Nanobody edits against a Limnothrix DUF4258 protein

The starting design is a nanobody that lies across the strands and neighbouring loops of a DUF4258 domain-containing protein from an unclassified Limnothrix.

Target sequence: MTLDKHELQGIGRIERRTMPRSEFETLLADHGYYRTGSAPANGGRLKVWYGHATHDPIESIHSGDGRIVITAYHPGPQP

Starting nanobody: QVQLVESGGGSAQPGGSLRLSCAVSGSKSSRPLLGWFRQAPGKQRELVARIISPIGLINYADSVKGRFTISRDNGWNTVYLQSNSLKPEDSAVYYCNVYEIDEEEGTLHYYWGQGTQVTVSS

The two are predicted to dock like this:
């Protein structure tokens, strides 16, 4: 799982394996994304969601302390 | 469980108006994205309008700006689309779309309604 494995709508592919959360959130905000929620994730990690007025939401997986973004992607449609 | 029920569709004359409604039911949840999409025969589904809660940011497709208005009730139980100055090219099935986050379960759900037909004759 790395940041460079997924294309993010409006941003493209981040050509880095990981990124500090603050840098990631600045990048997302510059492209119109807003943080909308978070929850615990598997392996003691943190899951965070970001919404957009026109694009699909982004789901990101962070380190356990939340400070490092490990990967991010658009989650598929759910029933 | 979340259920979306669209209503308010039907036939209109050019220049007419329709008010679409989307009743959202189910358990308590955060609903940060609420919107309307439409799909005409042979075309891809397209965004019409979307609200980002709680900041209240609203986006409209260029084709409906100044004619359509999205709104919601304070409880986020009903989302509306006031569709004025209707044109034949507005004819489509209109779908309500809700993005729901359950922070306790750590889940994201993305729901579509069954759609409501809008037909604008010439």
């Amino acid at each position: 799982m790395t940041l460079d494995k997924h294309e993010l709508q409006g941003i493209g592919r981040i050509e880095r394996r990981t990124m500090p959360r603050s840098e990631f959130e600045t990048l997302l905000a510059d492209h119109g994304y807003y943080r909308t929620g978070s929850a615990p994730a598997n392996g003691g990690r943190l899951k965070v969601w970001y919404g957009h007025a026109t694009h699909d939401p982004i789901e990101s997986i962070h380190s356990g302390d939340g400070r490092i973004v490990i990967t991010a992607y658009h989650p598929g449609p759910q029933p | 469980q979340v259920q979306l029920v669209e209503s308010g569709g039907g036939s209109a004359q050019p220049g007419g108006s329709l008010r679409l409604s989307c009743a959202v039911s189910g358990s308590k949840s955060s609903r940060p994205l609420l919107g309307w999409f439409r799909q005409a025969p042979g075309k891809q589904r397209e965004l019409v309008a979307r609200i980002i809660s709680p900041i209240g940011l609203i986006n409209y497709a260029d084709s409906v700006k100044g004619r359509f208005t999205i709104s919601r009730d304070n409880g986020w139980n009903t989302v509306y689309l006031q569709s004025n100055s209707l044109k034949p090219e507005d004819s489509a099935v209109y779908y309500c779309n809700v993005y729901e986050i359950d922070e306790e379960e750590g889940t994201l759900h993305y729901y579509w309604g069954q759609g409501t037909q809008v037909t604008v004759s010439s």

Numbering runs sequentially along each chain rather than by an antibody scheme. All structures are computed, and each change in binding is a model's rating of the interface, not a measurement.

The binder's CDR1 rests on target T36, G51 and P57. CDR2 covers target Y34 and the loop from H52 to H55, while CDR3 reaches target K47, W49, P57 and the C-terminal tail at P77 and Q78. This design is the current lead at the outset.

Step 1, R31P/G106A, scores above the starting design and becomes the current lead. Binder position 31 in CDR1 makes no lasting contact with either side chain, and position 106 in CDR3 keeps its backbone hydrogen bond to target K47. Both edits restrict backbone motion and may steady their loops, but the contacts do not explain the gain.

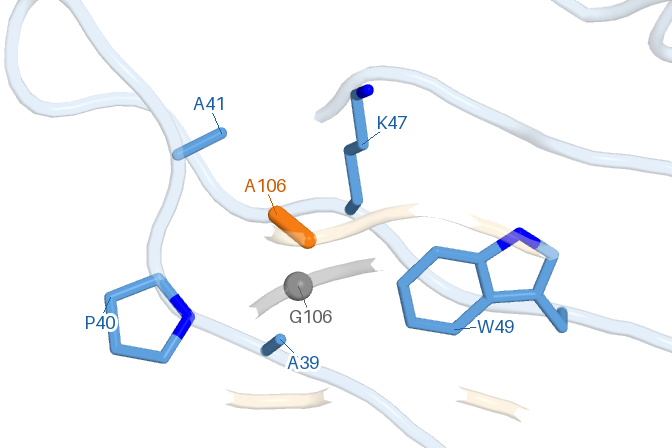
G106A near target K47 and W49, with the old side chain gray, the new one orange and target residues blue. These views use one predicted model apiece and draw its polar contacts as dashes; the text goes by what most predictions agree on, which may be fewer bonds.

Step 2, E103D/T107S, weakens predicted binding and is dropped. Both CDR3 side chains shrink at the rim of the interface: 103 still grazes target A39 but no longer S38, and 107 still grazes target W49. Binder I101 also loses target T36, though these small shifts give no firm explanation.

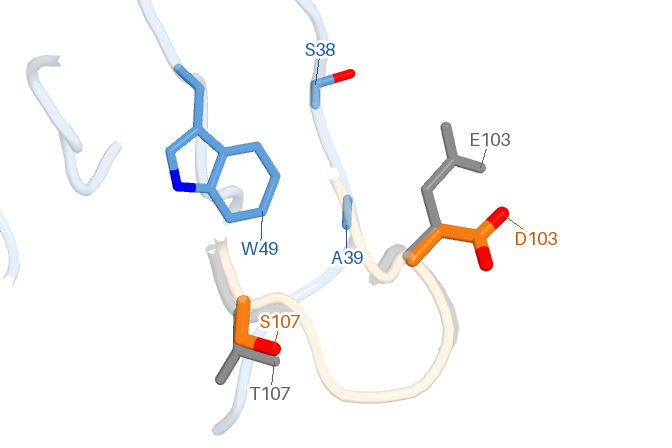
E103D/T107S beside target S38, A39 and W49.

In step 3, Y99D scores far below the current lead. The CDR3 tyrosine donates a hydrogen bond to target D56 and packs against P57, whereas the variant cannot be placed reliably. Aspartate removes the ring and would bring negative charge toward D56, a likely source of repulsion.

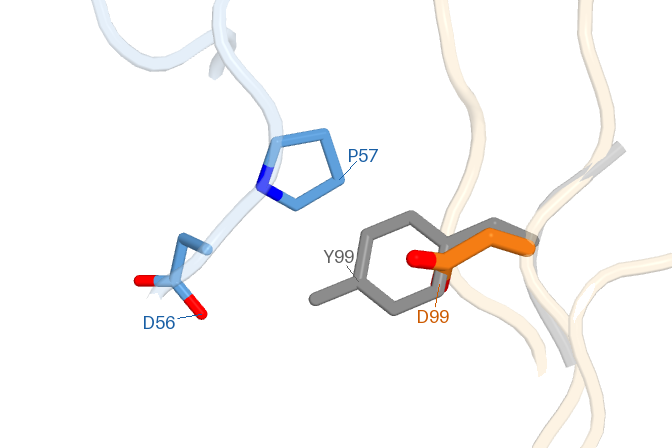
Y99D overlaid on the earlier design's pose, with target D56 and P57.

Step 4 tries Y99E, and predicted binding is again far weaker, with no dependable pose. The extra methylene restores neither the ring nor the hydroxyl. Together, the two acids suggest that this site suits a neutral hydrogen-bond donor with a packing surface, and Y99 stays.

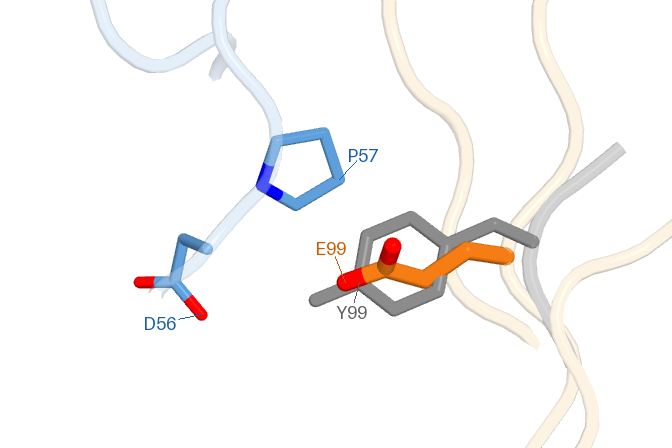
Y99E overlaid on the earlier design's pose, with target D56 and P57.

With I101F, step 5 scores below the current lead and is set aside. The CDR3 isoleucine packs against target T36, G37 and W49, while phenylalanine retains only W49, and binder L33 loses target P57. The larger, rigid ring seems to fit this strand surface less well.

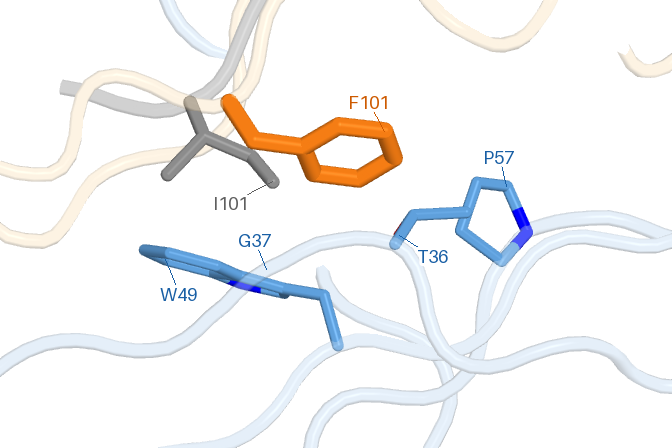
I101F among target T36, G37, W49 and P57.

Step 6, I52A/L57F, makes predicted binding much weaker and is discarded. In CDR2, I52 lies against target Y34, H52 and A53, and L57 shares Y34. The variant has no trustworthy pose. Alanine may leave a gap or phenylalanine may crowd the site, but the pair does not separate these effects.

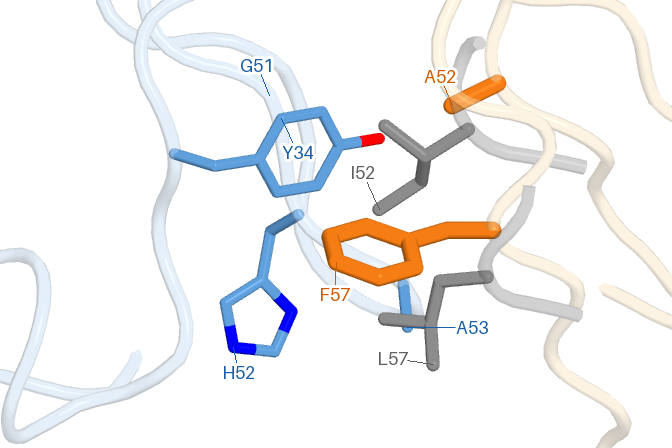
I52A/L57F near target Y34, G51, H52 and A53.

Step 7 brings T107R/Y110Q, which scores above the current lead and replaces it. The contacts do not account for this. Binder Y110 hydrogen-bonds to the backbones of target P75 and Q78 and packs on G76 and P77, yet glutamine only brushes the tail. R107 adds just a light touch on target Q78 to that on W49, and binder I101 loses target T36.

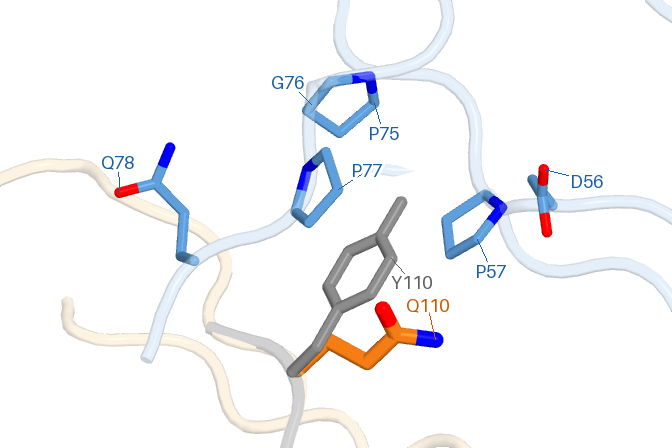
Y110Q beside target D56, P57 and the tail from P75 to Q78.

Y111L, in step 8, leaves predicted binding about the same, so the tyrosine stays. This CDR3 residue only skims target P79, and leucine makes no persistent contact, which suggests little is at stake here in this pose.

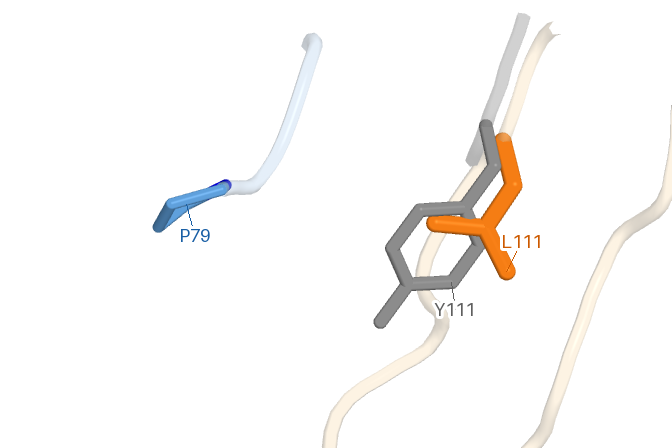
Y111L near target P79.

Step 9, R50F, scores far below the current lead and is rejected. The CDR2 arginine hydrogen-bonds to the backbone of target H52 and H55 and packs against A53. Phenylalanine cannot donate those bonds, which probably explains why the model finds no convincing placement.

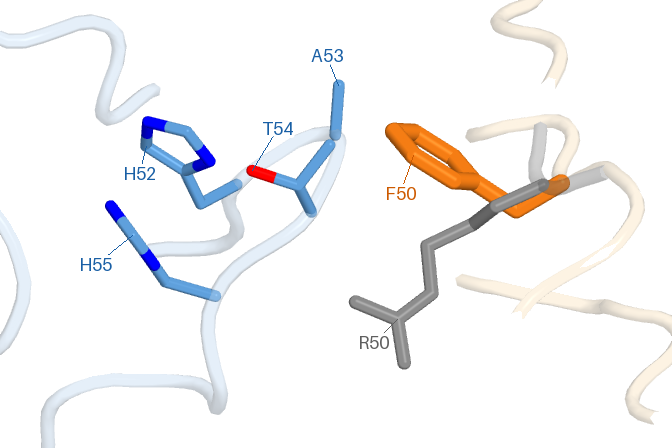
R50F overlaid on the earlier design's pose, with target H52, A53, T54 and H55.

For step 10, I52Q/Q110P, predicted binding is far weaker and the current lead stands. The pose becomes uncertain. Glutamine puts a polar group where I52 packs on target Y34, H52 and A53, while proline removes a backbone NH and constrains CDR3 beside the target's tail. Either could be responsible, although both variants lacking I52 fare badly.

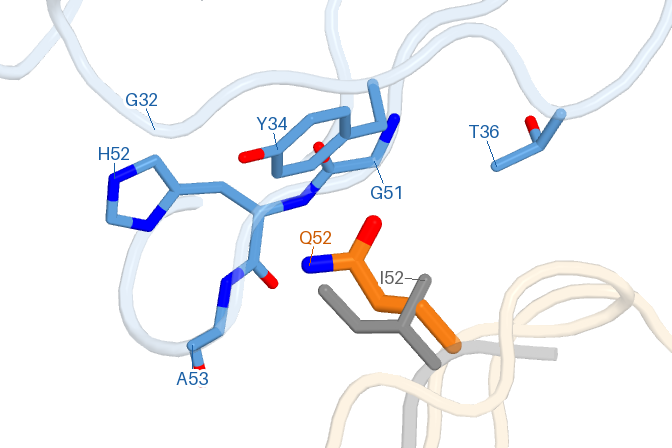
I52Q near target Y34, G51, H52 and A53.

Step 11 combines I101F/L108Y and scores far below the current lead, so neither is kept. Binder I101 contacts target G37 and W49, and L108 sits among target W49, P57 and P75. The variant yields no reliable pose. I101F was already unfavorable alone, and a second ring beside W49 may add crowding.

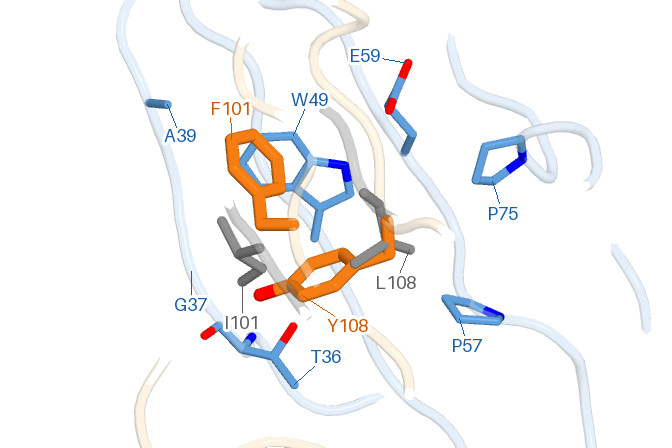
I101F/L108Y overlaid on the earlier design's pose, with target G37, W49, P57 and P75.

In step 12, L108M strengthens predicted binding and is carried forward. Methionine keeps the same three target partners, W49, P57 and P75, although binder I101 loses target G37. This single edit suggests that a flexible, unbranched hydrophobic chain settles among those rings better than leucine does.

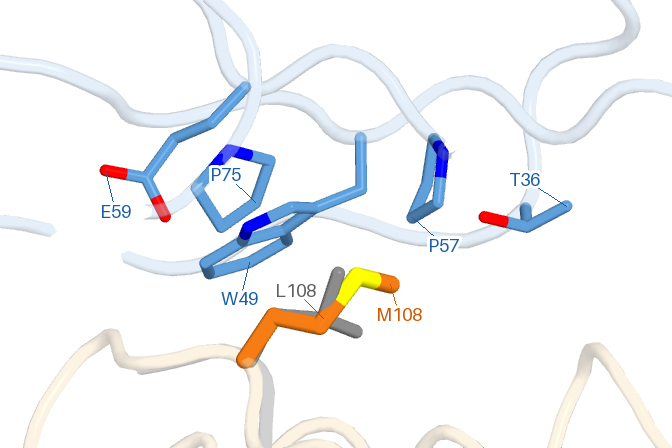
L108M among target W49, P57 and P75.

Step 13, Q110K, scores below the current lead and is not adopted. Binder Q110 has no stable contact at this stage, and lysine merely grazes target Q78. The new charge finds no partner in this pose, which may be the cost.

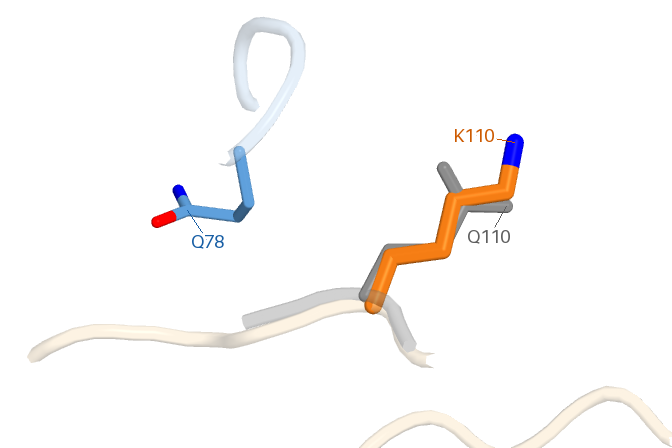
Q110K near target Q78.

Predicted binding is stronger in step 14, with I55V/E100A, and this becomes the current lead. V55 in CDR2 still packs on target Y34, and CDR3 position 100 makes no regular contact before or after. Elsewhere, binder I52 trades target Y34 and A53 for G51, binder P54 gains target T36, and binder E103 leaves target A39. Binder M108 gains a backbone hydrogen bond to target E59. The benefit may come from this reseating and cannot be assigned to either edit.

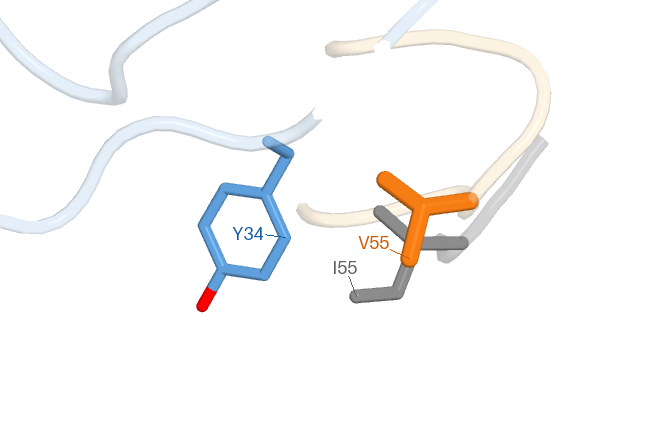
I55V beside target Y34.

Step 15, H109Y/Q110K, scores above the current lead and takes its place. Binder Y109 adds target P77 to histidine's contacts with Q78 and P79. K110 forms a salt bridge with target D56 and keeps glutamine's backbone hydrogen bond to G76, though not the one to Q78. Binder Y99 gains packing on target D56 and P75, and Y111 hydrogen-bonds to target Q78, while binder V55 loses target Y34. Lysine now has the partner it lacked in step 13, perhaps because Y109 or the step 14 edits position it differently.

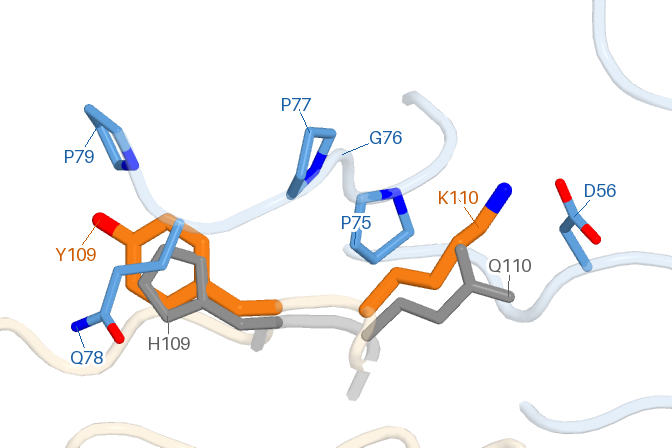
H109Y/Q110K with target D56 and the tail from P75 to P79.

Step 16, I101D, makes predicted binding far weaker and is dropped. Aspartate keeps contact with target W49 and gains a salt bridge to K47, but it also lies near the like-charged target E59. Binder M108 loses target P57 and Y111 loses its hydrogen bond to target Q78, although R107 picks up target Y73. Repulsion and the loss of a hydrophobic side chain apparently outweigh the new ion pair.

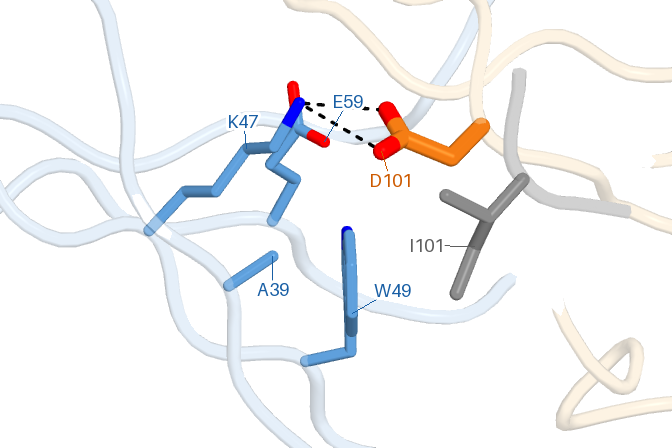
I101D among target K47, W49 and E59.

In step 17, P54A/R107G scores far below the current lead and is not kept. Binder A54 still packs on target T36, and G107 loses only arginine's faint contact with target K47. CDR2 regains packing on target Y34 and A53, but binder I52 loses target G51, and Y99 loses its packing on target D56 and P75. Both edits free the backbone, so looser loops are a plausible but unproven cause.

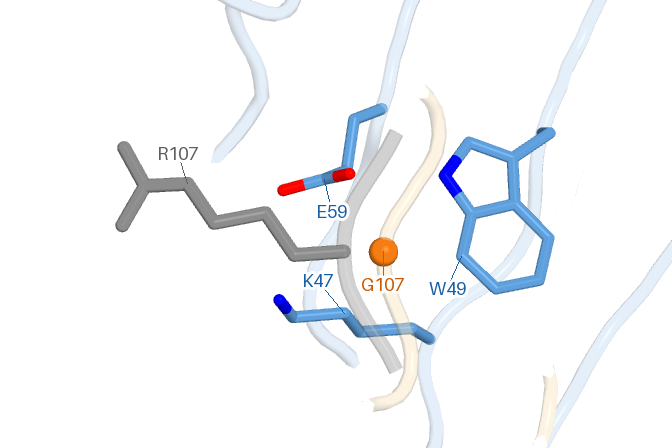
R107G near target K47, W49 and E59.

The best design overall comes from step 15 and carries R31P/I55V/E100A/G106A/T107R/L108M/H109Y/Y110K relative to the start. It scores far above the starting design, and its interface is predicted with confidence.

Final nanobody: QVQLVESGGGSAQPGGSLRLSCAVSGSKSSPPLLGWFRQAPGKQRELVARIISPVGLINYADSVKGRFTISRDNGWNTVYLQSNSLKPEDSAVYYCNVYAIDEEEARMYKYWGQGTQVTVSS

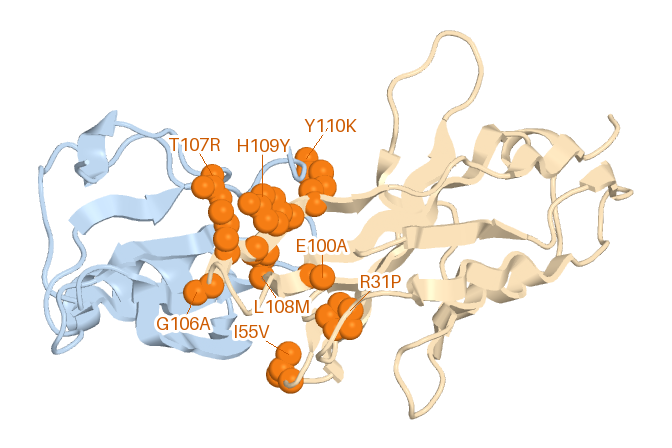
The final complex, with the target pale blue, the binder pale orange and side chains that differ from the start as orange spheres.

For this target, the predictions favor a binder with R50 donating hydrogen bonds to the backbone of the target's H52 to H55 loop, and Y99 engaging target D56 and P57. They favor aliphatic side chains against target W49, namely isoleucine at 101 and methionine at 108. On evidence from paired edits only, they also favor keeping I52 in CDR2, with Y109 along the target's tail and K110 where it can reach target D56. The changes to avoid are acids at binder 99 or 101, phenylalanine at 50 or 101, and probably the loosening of CDR2 and CDR3 together.